# Fitting a nanobody to a bacterial cell wall hydrolase

This site on a cell wall-associated hydrolase from Gammaproteobacteria mixes isoleucines, a valine and a tyrosine with flexible, positively charged lysines. A binder has to cover the nonpolar surface without stripping water from charges or backbone groups for which it has no partner.

Target sequence: MQAVGMVVMEKTFKIPKPFIHVKYNPQRIPGVENQVNLNLGANCQVYAYELLRYFGKNPPMYRSSELWRDSQYTAKTKNYKILDLMLYNKTPQSYGAHVGIYVGNGNVLHLSSDIGYPVIQKHEELILQEKYSCFIGAKRVIS

Starting nanobody: EVQLVESGGGLVQAGGSLRLSCVASGITIETNIMAWYRQPPGNERDWVATIEDDDTDYADSVKGRFTVSRDNAKNTLYLQMNSLEPEDTATYYCWDMHSGIWGQGTLVTVSS

Predicted structure:
């Protein structure tokens, strides 16, 4: 059994089973619950943060604009690594931005309200969609 | 263009068996995480089974009765459904996690 807690570049990223069929739930947002039960669904941010916690990281439970402004627990990065948070919006503003997780090889894992369940899509394909056409940037959890 | 086409649904008596197929085009199912979901009449779409490589997972309600598999040469996903119950009545959907595409669904009706 291989220990999980850090993902090294270019290794096969395997999505843990509890994260494969999580239903989108707009009421499950950051900061509302002390303990997240994924069987009750999640929004895009709660999904991303819980996945990072599964791998031993400690993302702050921030909404998108606070996440983007944060420099205490996260750092902006342009050299994406597995488990970096990827922020998208229809405008350049971070308020209301959609949050996904970089999972390697240009792939982003995200839980989208439009799809309703987690999906893996290429970063290049996401930015072609109007809803995600402005890539705000990537944030790396440093805690 | 990604397309997923389900087939094999129909009317079956309780205790019976049915095999669903999902033929994929525009993707290679061997490299993807594939799943079956179902939507009972008047209800939300529920997860049934997932396959990634040789690793499979099932909803508690279908464990031991349903088996997901695939034939990579035919680019086809299967759901073998045994010991069917009226509560299994639903439209069954094939789903590809890497494209986010659903099939059109195939109706399974289990009569008592």

Every structure and every effect on binding described here is computed, not measured. Numbering is sequential along each chain and follows no antibody scheme.

At the start, binder M97 in CDR3 lies against target I15, I20 and P118 and pairs its backbone with that of target I120. Binder Y37, W95 and W102 gather around target Y117. Binder D55 in CDR2 forms salt bridges with target K14 and K17, and framework E44 forms one with target K23. This is our first working design.

## 1. E52→N and M97→T

Together, E52→N and M97→T are predicted to be strongly deleterious. The candidate cannot be placed reliably on the target, so there are no new contacts to read. Binder E52 only grazes the target, which makes losing the methionine's packing a tempting explanation, but the mutations cannot be separated.

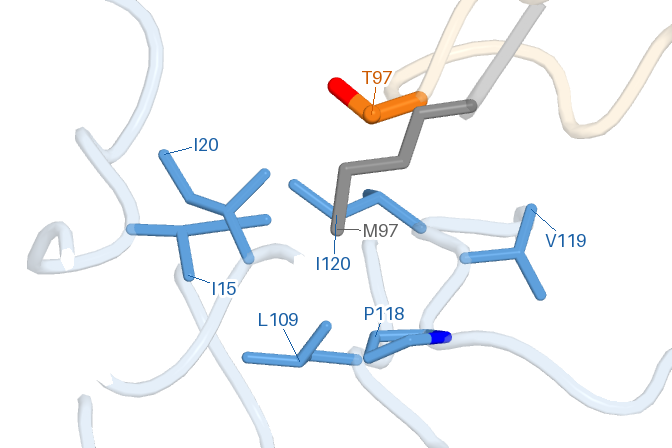
M97→T beside target I15, I20, P118 and I120, with the old side chain gray, the new one orange and target residues blue. Each close-up shows one of several predicted models, with close polar atoms joined by dashes; a bond that most other predictions lack is treated as absent in the text.

## 2. M97→F and H98→Y

With M97→F and H98→Y, predicted affinity is much lower. The phenylalanine keeps the backbone bond to target I120 but loses I15, while the tyrosine adds target M9. Binder D57 also leaves target K17. Two larger rings may be more than this stretch can seat.

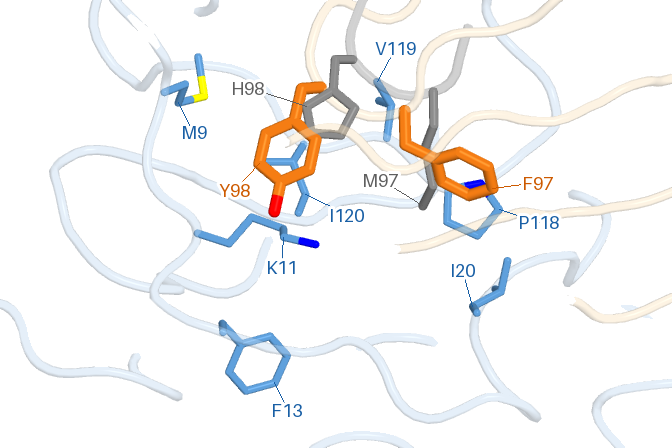
M97→F and H98→Y with target M9, I20, P118 and I120.

## 3. D55→G and D57→E

The pair D55→G and D57→E is predicted to destabilize the complex severely. Glycine gives up the salt bridges to target K14 and K17, and the glutamate only brushes K17, where the aspartate rested. Lost charge pairing is a plausible cause.

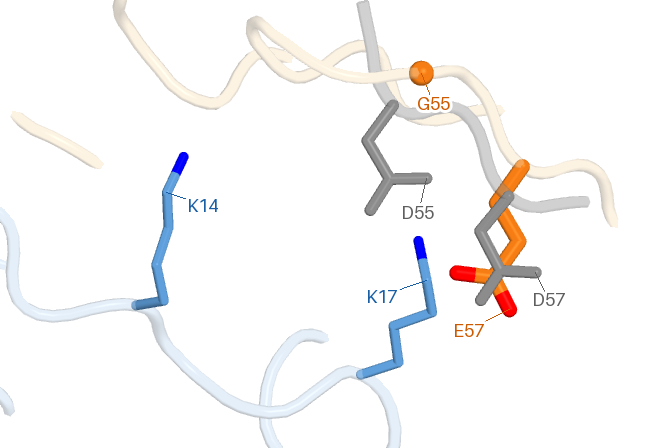
D55→G and D57→E near target K14 and K17.

## 4. E52→Q

E52→Q is predicted to be beneficial. The glutamate hardly reaches target K14 and I20, whereas glutamine lies along K14 and hydrogen-bonds to the backbone of target I15. An amide can donate a hydrogen bond, which a carboxylate cannot, and that may be its advantage. Binder I33 gains target I15, although binder D55 loses its bridge to K17. This candidate becomes the working design.

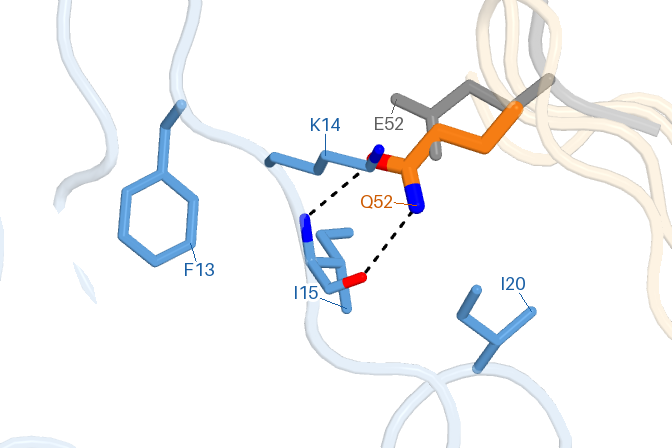
E52→Q with target F13, K14, I15 and I20.

## 5. I33→M and S99→D

Combining I33→M and S99→D lowers predicted affinity sharply. In CDR1, the methionine adds target I20 to I15, while the aspartate stays at the fringe near target V119. Binder Q52 loses its backbone hydrogen bond, which may outweigh the extra packing.

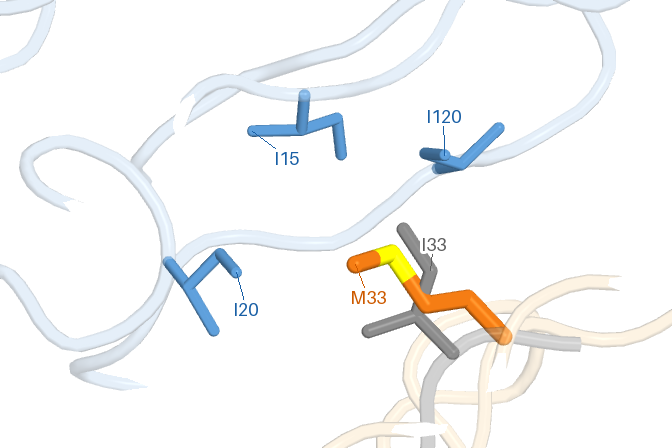
I33→M with target I15, I20 and I120.

## 6. D55→Y and T56→Y

D55→Y with T56→Y is predicted to be highly deleterious. Binder Y55 still touches target K14 but cannot form a salt bridge, and position 56 loses its faint contact with target K17. Binder Q52 again loses its bond to target I15, so the cost probably lies in polar interactions.

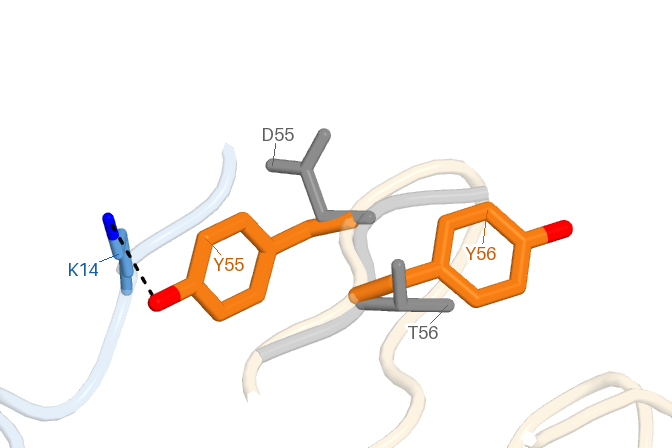
D55→Y and T56→Y near target K14, with the old binder overlaid on the new pose.

## 7. T50→I

On its own, T50→I is predicted to destabilize the complex greatly. Both side chains rest on target I20 from CDR2, and binder M97 trades target P118 for V119. These small changes do not explain so large an effect.

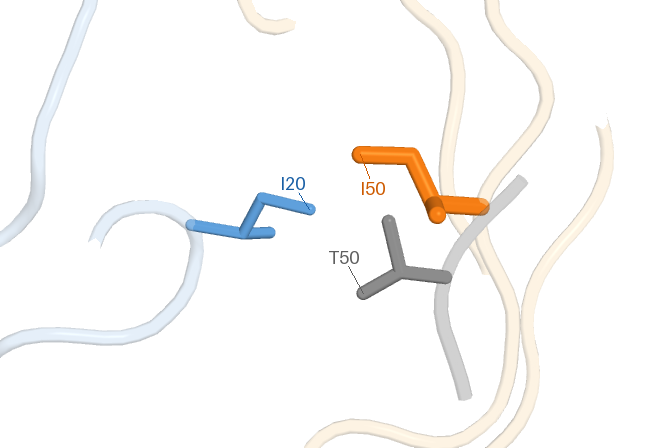
T50→I against target I20.

## 8. T28→I

T28→I is predicted to be neutral. Neither side chain at this CDR1 position engages the target consistently, which fits the result. Binder T56 gains a backbone hydrogen bond to target K17, but the mutation is not kept.

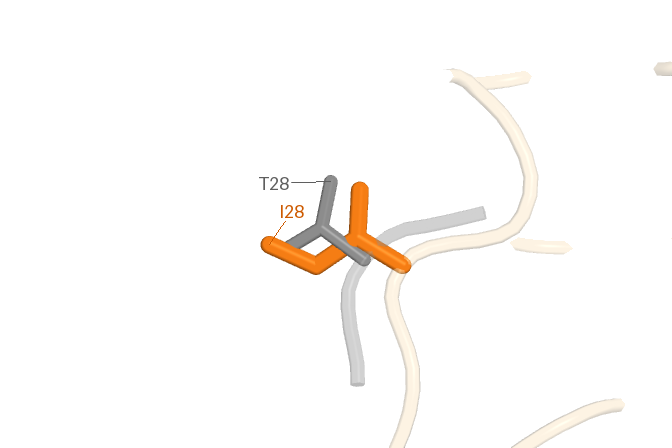
T28→I, with no target residue near enough to draw.

## 9. I33→W and D57→R

For I33→W plus D57→R, predicted affinity is far lower. The pose shifts, the two positions lose target I15 and K17 respectively, and binder Y37, T50 and Q52 lose packing too. Either the tryptophan's bulk or a positive charge beside a target lysine could be responsible.

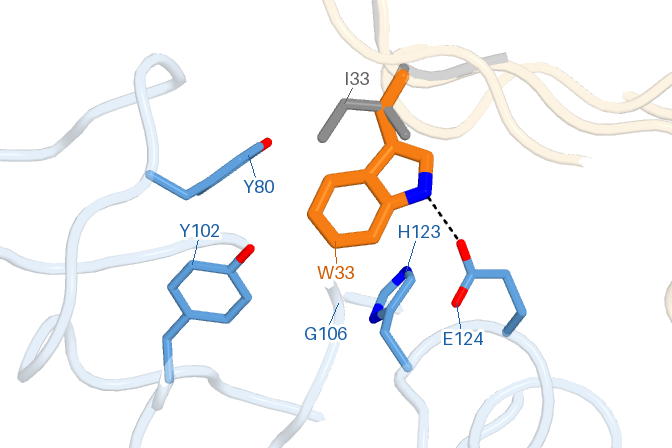
I33→W with target Y80, Y102, G106, H123 and E124, the old binder overlaid on the new pose.

## 10. Q52→D and S99→A

Q52→D and S99→A leave predicted affinity about the same. The aspartate exchanges glutamine's packing and backbone bond for a salt bridge to target K14, and the alanine sheds only marginal contacts. Binder D55 regains target K17, and binder M97 adds packing on target I120. Gains and losses seem to cancel, and the working design keeps Q52 and S99.

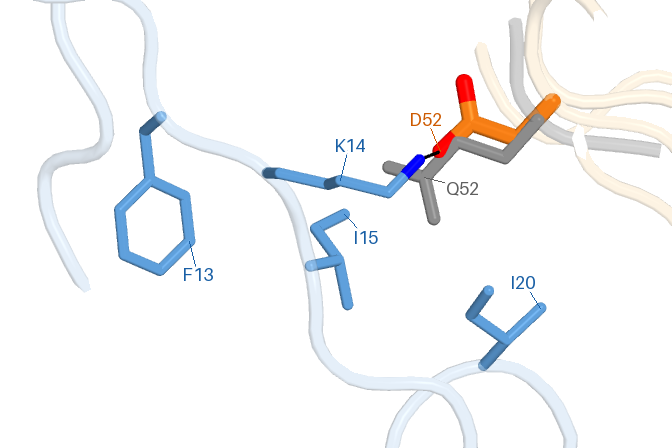
Q52→D with target F13, K14, I15 and I20.

## 11. I33→V and G100→N

The candidate carrying I33→V and G100→N is predicted to have lower affinity. Position 33 moves from target I15 to I20, and the asparagine hydrogen-bonds to target Y117 and touches V119. New hydrogen bonds also reach target H21, but binder Y37 and W95 lose target Y117 and I115 respectively. Perhaps the polar gains do not repay that aromatic packing.

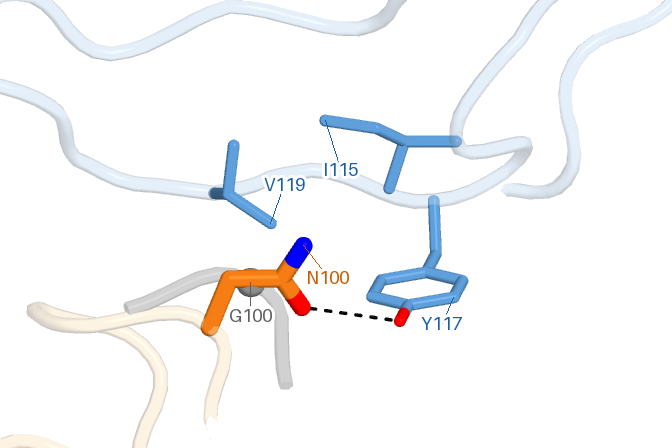
G100→N with target I115, Y117 and V119.

## 12. D57→S

D57→S is predicted to be deleterious. Serine gives up the aspartate's contact with target K17 and only skims I20. Binder W47 and Y58 pick up that lysine, and binder D53 bridges to target K14, but CDR3 loses contact with target I115 and P118. Removing a negative charge near the lysines may contribute.

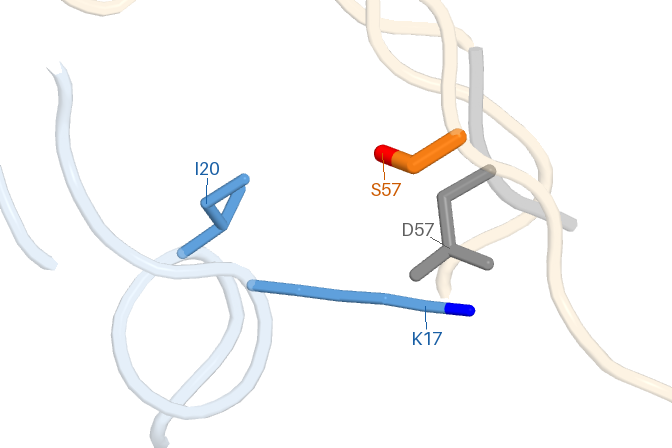
D57→S near target K17 and I20.

## 13. N32→H and M97→V

N32→H and M97→V together are predicted to stabilize the complex. Position 32 has no lasting target contact before or after. Valine keeps the backbone pairing with target I120 and rests on V119 in place of I15, I20 and P118. Meanwhile binder W47, Q52 and D57 gain packing on target K17, I15 and I20 respectively.

A compact, β-branched residue suits strand pairing and may let CDR2 settle closer. Branching is evidently no guarantee, given the threonine in candidate 1, and neither mutation is tested alone. Both enter the working design.

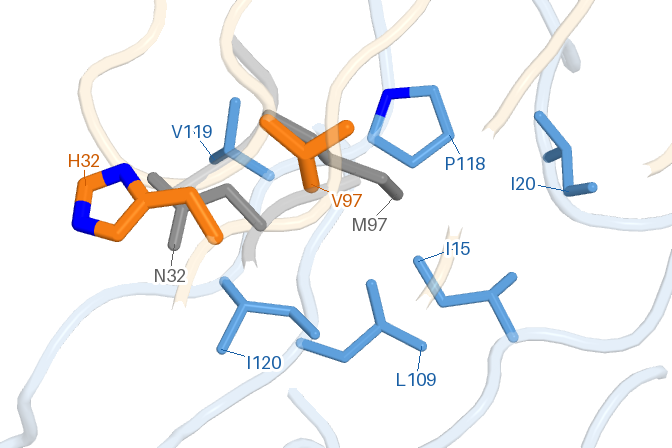
M97→V and N32→H with target I15, I20, P118, V119 and I120.

## 14. Q52→M

After Q52→M, predicted affinity is much lower. Methionine still lies on target K14 but loses both the packing and the hydrogen bond with I15, and binder D55 loses its salt bridge to K14. The side chains are similar in length, which suggests that polarity matters here.

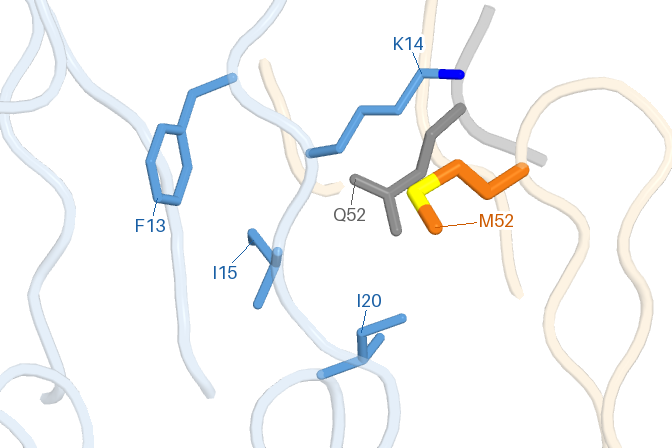
Q52→M with target F13, K14, I15 and I20.

## 15. H98→F

H98→F is predicted to be strongly deleterious. The ring keeps target I120 and adds T12, but binder W47 and D57 lose target K17 and I20 respectively, and the backbone bond of binder R45 switches from target K23 to Y117. The larger ring may disturb the seating of the wider interface.

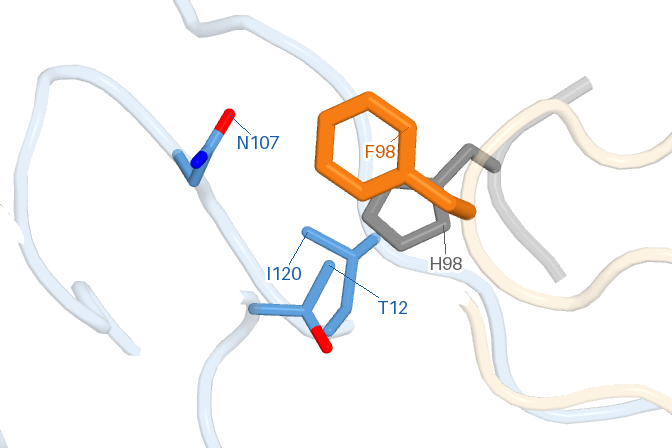
H98→F with target T12, N107 and I120.

## 16. D57→I and G100→L

Introducing D57→I and G100→L is predicted to destabilize the complex severely. Isoleucine keeps contact with target K17 and I20, and leucine covers target I115, V119 and Q121, where glycine offered little. However, binder W47 and Y58 lose target K17, and binder R45 loses K23. The missing charge or a stiffer CDR3 could outweigh the added nonpolar contact.

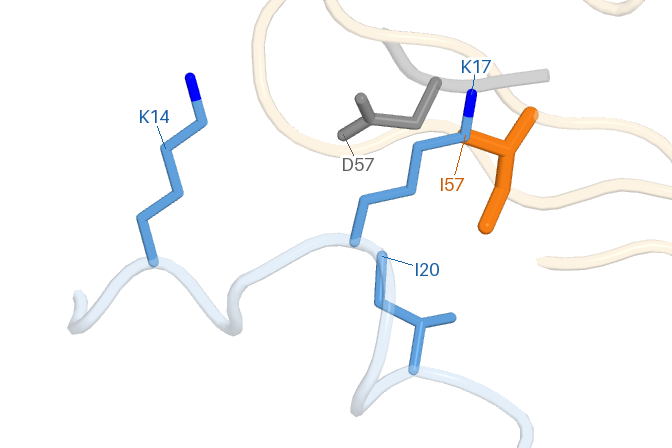
D57→I with target K14, K17 and I20.

## 17. Q52→T and D55→W

With Q52→T and D55→W, predicted affinity falls steeply. No reliable pose emerges, so the new contacts are unknown. The pair removes the amide that bonds to target I15 and the carboxylate that pairs with target K14, a likely reason for the drop.

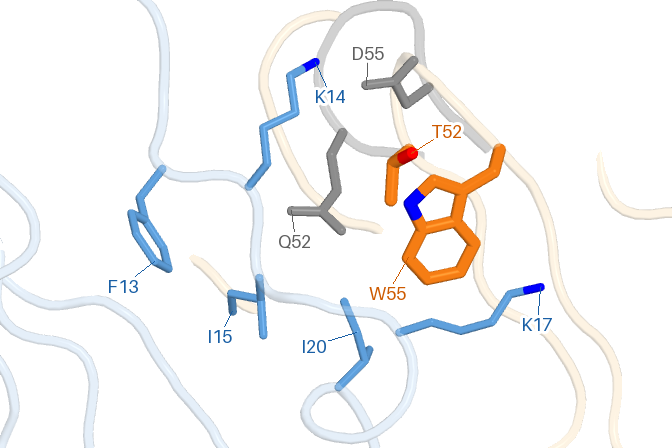
Q52→T and D55→W with target K14, I15, K17 and I20.

## What this target wants from a binder

The best design is candidate 13, which carries N32→H, E52→Q and M97→V. Its interface is modelled with confidence, and its predicted affinity is far higher than that of the start.

Final sequence: EVQLVESGGGLVQAGGSLRLSCVASGITIETHIMAWYRQPPGNERDWVATIQDDDTDYADSVKGRFTVSRDNAKNTLYLQMNSLEPEDTATYYCWDVHSGIWGQGTLVTVSS

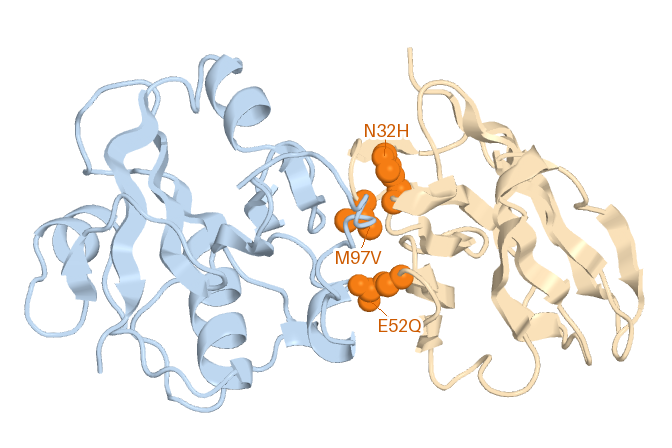
The final complex, with the target pale blue, the binder pale orange and side chains that differ from the start as orange spheres.

The predictions favor a CDR3 that pairs its backbone with target I120, with a modest nonpolar side chain such as valine at binder position 97 and histidine at 98. Binder Y37, W95 and W102 surround target Y117, and binder W47 covers target K17, I20 and H21. Binder E44 and D60 pair with target K23 and K17 respectively. These aromatic and acidic supports are never mutated, so their importance is inferred from contacts alone.

Along the target stretch from K14 to I20, the predictions favor a polar CDR2: threonine at 50, glutamine at 52 to reach the target backbone, and aspartates at 55 and 57 beside the lysines. Aspartate at 52 does about as well when accompanied by S99→A.

They disfavor hydrophobic replacements at binder 50 and 52, larger rings at 98, and loss of either aspartate, although D55 is only changed in pairs. Replacing binder I33 or G100 also fares poorly, with the same caveat. Extra packing is repeatedly predicted to be a poor trade when existing hydrogen bonds and lysine contacts are lost with it.